Nanobody variants against a VapC family toxin

The target is a type II toxin-antitoxin system VapC family toxin from Mobiluncus.

Target sequence: MIVDTSVLIAIMAREPGYREYLEKILRSDDTKISAGTAVEFELVARKYGNPPQVLHALGIEITPVDQTHLHWARYAIKNFARGSGSPAELNFGDCFSYAASRALNEPLLFKGTDFSATDVIAA

Starting nanobody, numbered sequentially along the chain: QVQLQESGGGLVQPGGSLRLSCAASGFTSNVHSLSWVRQAPGEGREWVSAIIIKYGFIYYADSVKGRFTIARDNVKNTLYLLMDSLKSDDTAVYYCARLIYDLSTGRYRYIWGQGTQVTVSS

Computed backbone of the complex, before any changes:
Amino acid sequence: MIVDTSVLIAIMAREPGYREYLEKILRSDDTKISAGTAVEFELVARKYGNPPQVLHALGIEITPVDQTHLHWARYAIKNFARGSGSPAELNFGDCFSYAASRALNEPLLFKGTDFSATDVIAA
Amino acid sequence: QVQLQESGGGLVQPGGSLRLSCAASGFTSNVHSLSWVRQAPGEGREWVSAIIIKYGFIYYADSVKGRFTIARDNVKNTLYLLMDSLKSDDTAVYYCARLIYDLSTGRYRYIWGQGTQVTVSS
């Protein structure tokens, strides 16, 4: 299972529904985050505490941004990013979460409808 | 290495109370979470409560919030689940679980206990 920044922010901020995300992570012994997504998370989540400690404490494994990941990030840029004509309108950071899900062929855990207009399988 | 053994299950009346215990034998320096997980016959596993040690979160499922309390005794290396206001829907086998970083595989994995039966008479 791949996790997006939106989920981790929801957990740290204790947003409504965060317990469902936390349970899905707790049920998995194989939760992963793209290294690119981890950078985004650490930048945007500092006001909520210690972001690297959250990744470690939840047992979230960091996966590399390699050529296979880049292939799928390029696919996201073409088909789902802002300016592609897609309603998904993925930003720079979203492309890493999308790409990790496709490269590893694993479902993506995300908040609300952030990736619903893409072809990722929701976790 | 680490072995987990639950105890304290049994038969109780609705509205009753139980205290479950989970004793751990052996050392592990790489424990990330301590959990209570239950499974009723023919159902999937439900995470009831967890202590996320290094971040300091305590998780409760909505189904048990306000009725159950998770606690840890560091001296005895024991995890507890205090269960109050028990209902028939709480009938299940209760397992303790630890999420660890396994140095031999370089991966996270769960260690599970054997389980203890809790039966709340209807």
């Amino acid at each position: 299972m791949i996790v997006d920044t939106s989920v981790l922010i929801a957990i740290m901020a204790r947003e409504p529904g965060y317990r469902e995300y936390l349970e899905k992570i707790l049920r998995s012994d194989d939760t992963k985050i793209s290294a690119g997504t981890a950078v985004e998370f650490e930048l945007v989540a500092r006001k909520y505490g210690n972001p690297p400690q959250v990744l470690h404490a939840l047992g979230i494994e960091i996966t590399p941004v390699d050529q296979t990941h880049l292939h799928w990030a390029r696919y996201a840029i073409k088909n789902f990013a802002r300016g592609s004509g897609s309603p998904a309108e993925l930003n720079f950071g979203d492309c890493f979460s999308y790409a990790a899900s496709r490269a590893l062929n694993e479902p993506l855990l995300f908040k609300g409808t952030d990736f619903s207009a893409t072809d990722v399988i929701a976790a | 290495q680490v072995q987990l053994q639950e105890s304290g299950g049994g038969l109780v009346q609705p509205g009753g109370s139980l205290r479950l215990s989970c004793a751990a034998s052996g050392f592990t320096s790489n424990v990330h979470s301590l959990s209570w997980v239950r499974q009723a016959p023919g159902e999937g596993r439900e995470w009831v409560s967890a202590i996320i040690i290094k971040y300091g979160f305590i998780y409760y499922a909505d189904s048990v919030k306000g009725r159950f309390t998770i606690a840890r005794d560091n001296v005895k290396n024991t995890l507890y689940l205090l269960m109050d206001s028990l209902k028939s829907d709480d009938t299940a086998v209760y397992y303790c679980a630890r999420l660890i970083y396994d140095l031999s595989t370089g991966r996270y994995r769960y260690i599970w206990g054997q389980g203890t039966q809790v039966t709340v008479s209807s």

All structures and binding outcomes here are computed predictions, with no experiment behind them.

1. The first step makes R107L and Y110Q in the binder's CDR3. R107 forms a salt bridge with target D30, while Y110 rests against target L26 and hydrogen-bonds to its backbone. Is the variant predicted to bind more strongly than the start, or more weakly? Far more weakly, so the start remains the incumbent. No reliable binding pose emerges. Losing a large, mostly nonpolar side chain at 110 may matter, but the two effects cannot be separated.

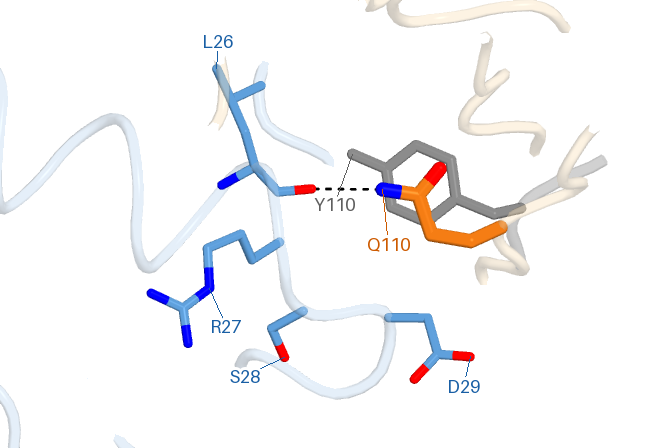
Y110Q beside target L26, R27, S28 and D29, with the old side chain gray, the new one orange and target residues blue. Here and below, any dashes link polar atoms that lie close in one sampled model; the text follows the consensus of the predictions, so the two can differ.

2. Binder S33, in CDR1, only grazes target L26. What is the predicted effect of S33I on binding? Strongly positive, and this variant becomes the incumbent. I33 nestles against target L26 and L58, and binder L99 gains contact with target D29. A branched hydrocarbon probably covers these helical leucines better than a small, polar serine can.

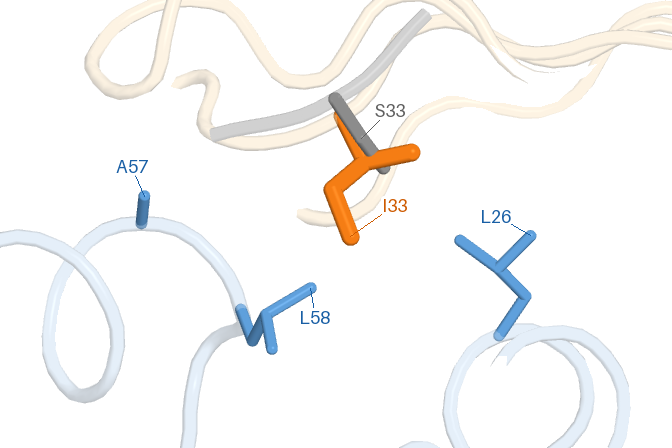
S33I with target L26, A57 and L58.

3. Binder G106, in CDR3, has no lasting contact with the target. Is predicted binding worse or better with G106I? Neither; it is about the same, and the incumbent stays. Isoleucine finds no steady partner either, so its added hydrophobic surface presumably goes unused.

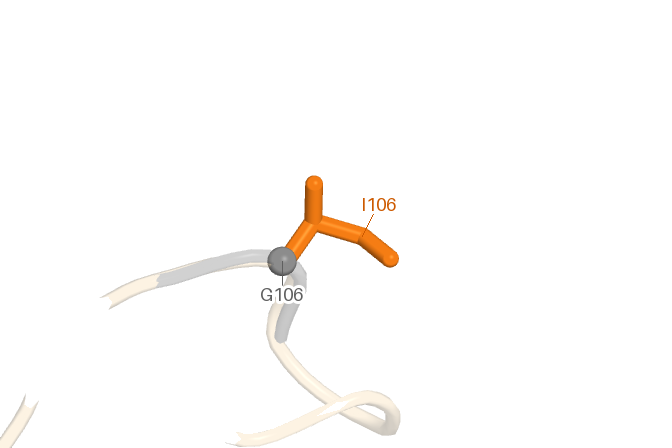
G106I, with no target residue near enough to draw.

4. This step pairs H32L in CDR1 with F57W in CDR2. H32 lies against target H56 and hydrogen-bonds to its backbone, and F57 contacts target R14, Y18 and L22. How does the pair look for binding? Promising: predicted binding improves, and both mutations carry forward. L32 still meets H56, without the hydrogen bond, while W57 brushes target I11, M12, R14 and V54. Binder Y55 gains contact with target Q53, A57 and the V54 backbone, though binder K54 loses its hydrogen bonds and binder I52 leaves target L22. CDR2 may sit better overall, but neither mutation can claim the credit alone.

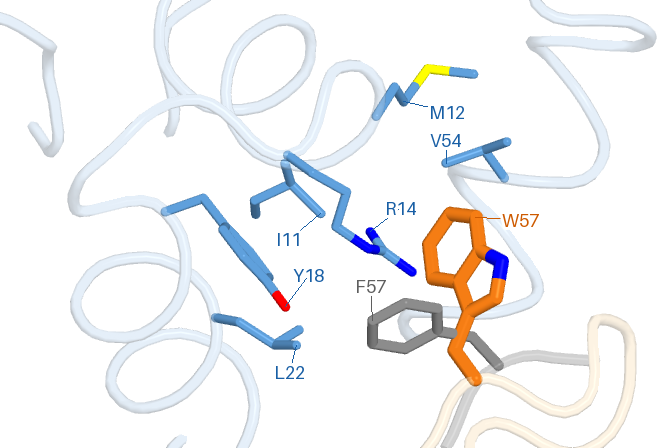
F57W among target I11, M12, R14, Y18, L22 and V54.

5. Binder Y108, in CDR3, hydrogen-bonds to target H56 and lies across H56, G59 and E61. Is the Y108D variant expected to be a stronger binder than the incumbent, or a weaker one? A weaker one, and it is dropped. D108 only skims target D29 and G59. Among other shifts, binder L32 loses target H56 and binder I33 loses target L58. The likely trouble is a negative charge near the target's acidic D29 and E61.

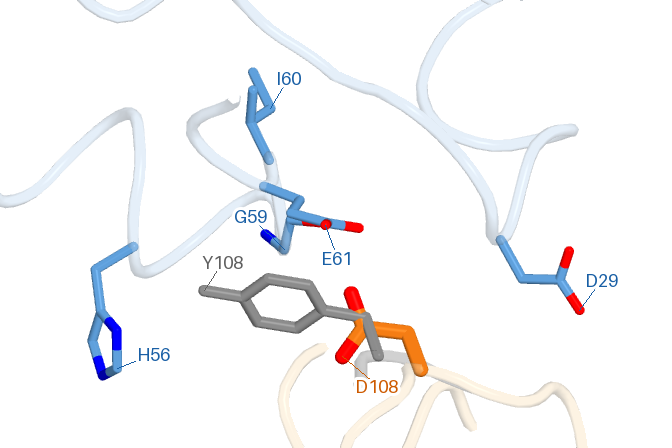
Y108D with target D29, H56, G59, I60 and E61.

6. Next come Y59E in CDR2 and L99D in CDR3. Y59 lies along a target helix at R19, L22, E23 and L26, and L99 touches target D29. What do they do to predicted binding? The effect is strongly negative, and the incumbent stands. The variant cannot be placed with confidence. Either mutation could be responsible, since each puts a carboxylate near an acidic target residue, and burying a charge against leucines is also costly.

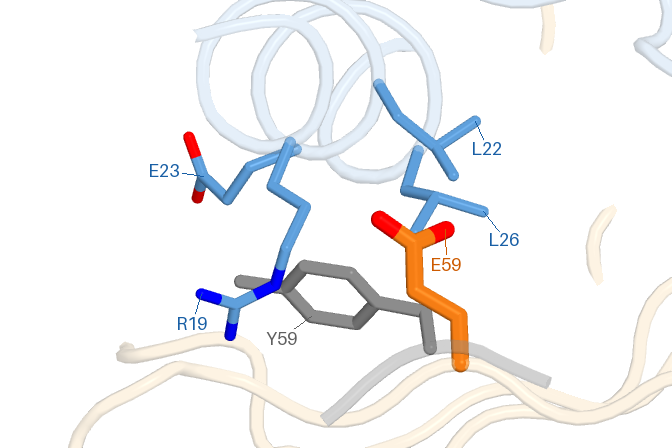
Y59E, with the variant laid onto the earlier design's pose, beside target R19, L22, E23 and L26.

7. Binder W57 lightly touches target I11, M12, R14 and V54, and binder R107 forms salt bridges with target D30 and E61. Is modelled binding worse or better with W57Y and R107N? Far worse, so neither is kept. Y57 contacts target R14, Y18 and L22 and hydrogen-bonds to Y18. N107 has no stable partner, and binder L99 loses target D29. Tyrosine may suit this patch less well than tryptophan, or asparagine may unsettle CDR3; this step cannot say which.

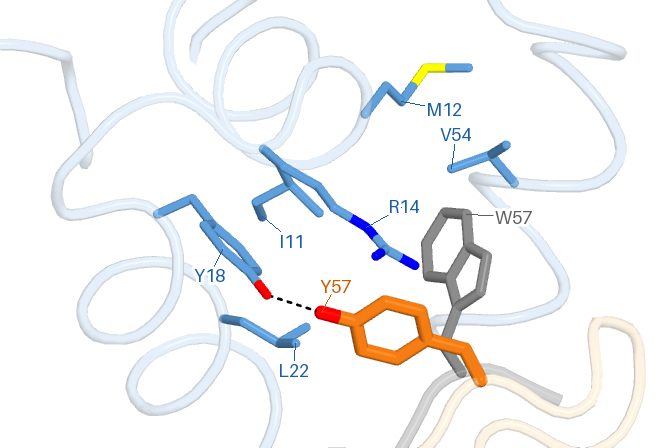
W57Y among target I11, M12, R14, Y18, L22 and V54.

8. In CDR2, Y55 covers target Q53, V54 and A57 and hydrogen-bonds to the V54 backbone. In CDR3, Y110 touches and hydrogen-bonds to target L26 and D29. How do Y55L and Y110F look for binding? Favorable: predicted binding improves, and both join the incumbent. L55 covers the same residues, while F110 settles against target R27, S28 and D29. Binder W47 now hydrogen-bonds to the L26 backbone, binder I52 reaches L26, and binder W57 sits more firmly on target I11. Closer nonpolar packing plausibly explains the pair's gain.

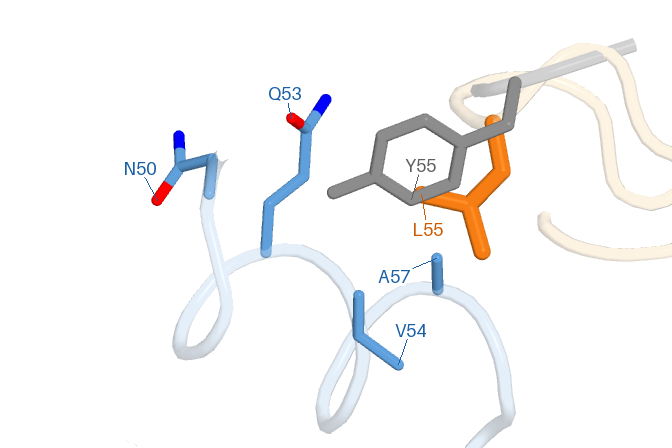
Y55L with target N50, Q53, V54 and A57.

9. Y108N replaces the binder ring that spans target H56, G59 and E61 and hydrogen-bonds to H56. Which better describes the prediction, a stronger binder or a weaker one? Neither; it is roughly equivalent, and Y108 stays. N108 hydrogen-bonds to the backbone of target G59, while binder L32 again loses H56. Since a neutral residue of aspartate's size is tolerated, charge looks the likelier problem in step 5.

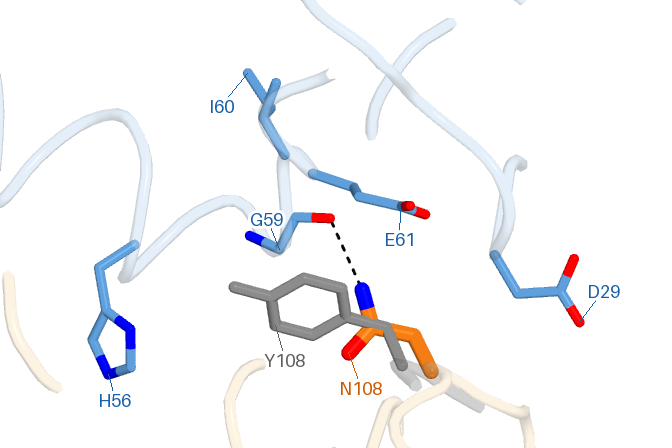
Y108N with target D29, H56, G59, I60 and E61.

10. Binder L55 rests on a target helix at Q53, V54 and A57. What is the computed effect of L55F on binding? Neutral. The incumbent keeps leucine. F55 meets the same residues, and binder K54 gains contacts as binder W57 loses some. This patch appears to accept either an aliphatic or an aromatic hydrophobe.

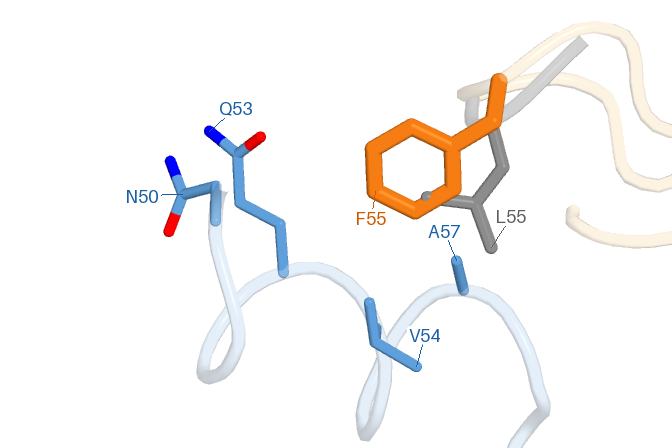
L55F with target N50, Q53, V54 and A57.

11. Binder Y101, in CDR3, leans on target H56. Is predicted binding worse or better with Y101V? Neither; it is essentially unchanged, and Y101 remains. The shorter valine hardly reaches H56, which suggests that the ring's contact there contributes little.

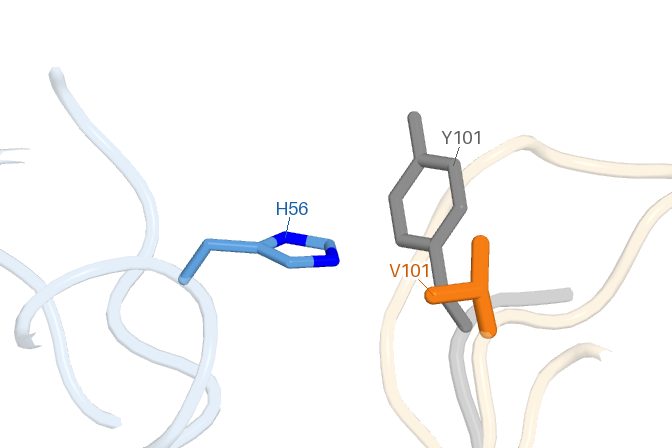
Y101V beside target H56.

12. Binder A50, in CDR2, sits directly against target L26. How does A50V look for binding? Poor; predicted binding deteriorates, and alanine stays. V50 still touches L26, but binder W47 loses its hydrogen bond to that residue's backbone and binder W57 loses target L58. The space is probably already full, so valine's extra bulk disturbs its neighbors.

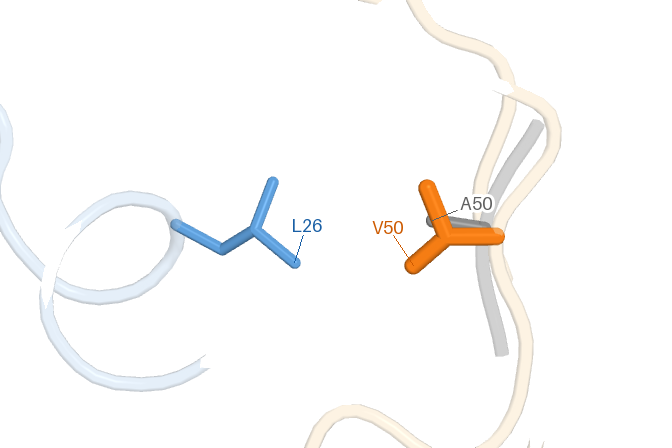
A50V beside target L26.

13. R107Q removes the binder charge that pairs with target D30 and E61. Is this variant predicted to be stronger than the incumbent, or weaker? Neither; it binds about equally in the prediction and is not adopted. Q107 makes no persistent contact, so the salt bridges seem dispensable, perhaps because water competes well for these charges. That shifts suspicion toward Y110Q in step 1 and W57Y in step 7, although leucine and asparagine at 107 need not behave like glutamine.

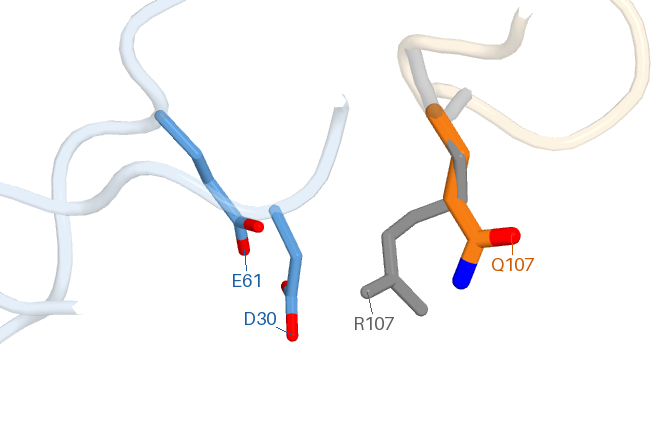
R107Q with target D30 and E61.

14. This step combines Y108N with F110Y. Y108 contacts target H56, G59 and E61, and F110 contacts target R27, S28 and D29. What is the expected effect on binding? About neutral, leaving the incumbent in place. N108 bonds to the target's G59 backbone again. Y110 touches target L26 and D29 and regains the hydrogen bond to the L26 backbone as binder W47 loses it. That apparently even trade hints that Y55L mattered more in step 8, though it is never tested alone.

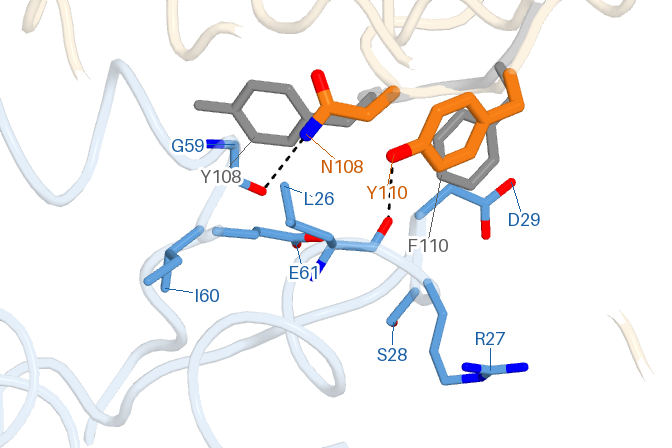
F110Y and Y108N with target L26 to D29 and G59 to E61.

15. Binder L32 touches target H56, and binder L55 covers target Q53, V54 and A57 on the same helix. Is predicted binding worse or better with L32K and L55K? Far worse, and both leucines stay. There is no trustworthy pose from which to read contacts. Lysine's charge is expensive to remove from water and probably suits this helix face poorly, though the blame cannot be divided between the positions.

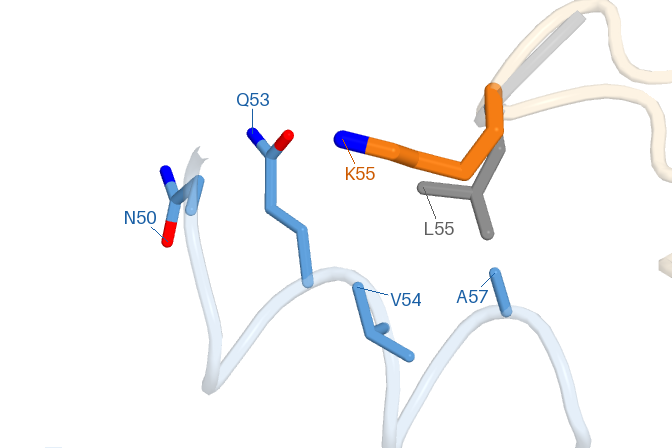
L55K with target N50, Q53, V54 and A57.

16. Binder Y101 meets target H56, and binder F110 lies along target R27, S28 and D29. How do Y101F and F110M look for binding? Unremarkable, with predicted binding about unchanged and the incumbent retained. F101 keeps the H56 contact, and M110 touches D29 and hydrogen-bonds to it through its own backbone. Position 110 seems to need nonpolar bulk more than an aromatic ring.

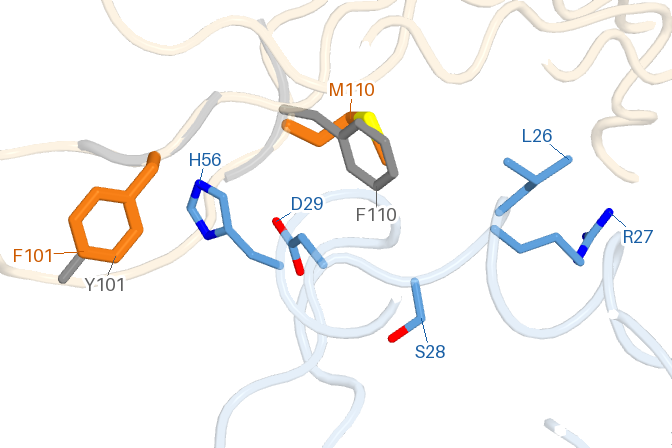
F110M and Y101F with target L26 to D29 and H56.

17. Y108H puts a smaller ring where the binder's tyrosine meets target H56, G59 and E61. Does the prediction describe a stronger binder or a weaker one? Neither; it is comparable, and the incumbent holds. H108 rests on G59 and hydrogen-bonds to its backbone, while binder L32 loses H56. As with asparagine, the new bond may offset the lost contacts.

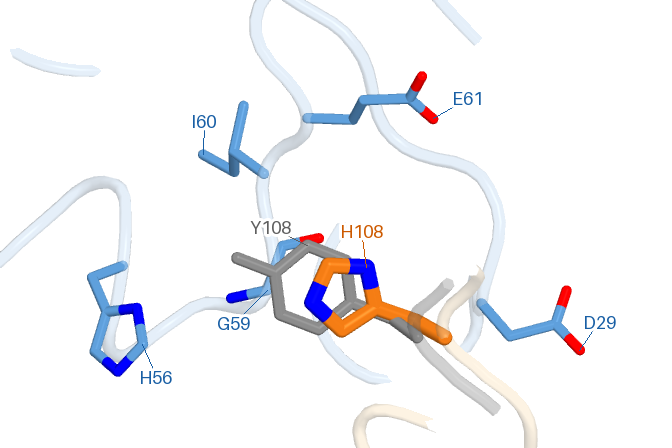
Y108H with target D29, H56, G59, I60 and E61.

The best design of the series is the incumbent from step 8, carrying H32L, S33I, Y55L, F57W and Y110F. It is predicted to bind far better than the start, with a confidently modelled interface.

Final sequence: QVQLQESGGGLVQPGGSLRLSCAASGFTSNVLILSWVRQAPGEGREWVSAIIIKLGWIYYADSVKGRFTIARDNVKNTLYLLMDSLKSDDTAVYYCARLIYDLSTGRYRFIWGQGTQVTVSS

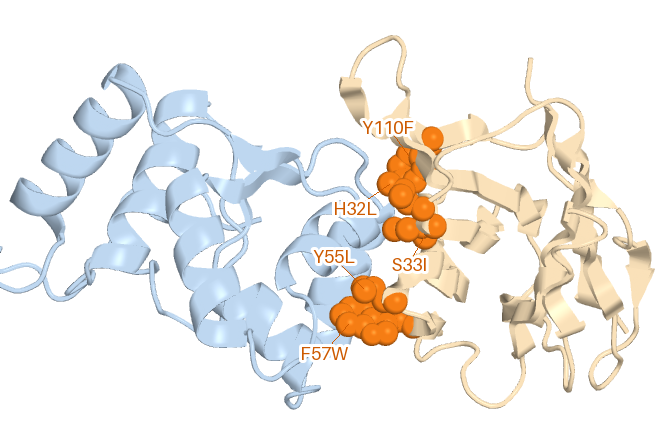
The whole final complex, with the target pale blue, the binder pale orange and the side chains that differ from the start as orange spheres.

Above all, the predictions favor a close hydrophobic fit around target L26 and L58. Binder I33, W47, A50, I52 and Y59 all converge on L26, and isoleucine at 33 is the clearest single gain. Size matters too, since position 50 does better with alanine than with valine.

Around that center, the favored binder has leucine or phenylalanine at 55, against target V54 and A57. It has leucine at 32 and tryptophan at 57, although their support comes only from paired mutations. Position 110 accepts phenylalanine, tyrosine or methionine. Binder positions 101, 106 and 107 tolerate the single mutations tried, and 108 takes tyrosine, asparagine or histidine.

What the predictions most consistently disfavor is new charge on the binder's contact face: aspartate at 108, acidic residues at 59 and 99 together, or lysines at 32 and 55 together. Glutamine at 110 and tyrosine at 57 also deserve caution. Against this target, well-fitted nonpolar side chains appear to count for more than the salt bridges to D30 and E61.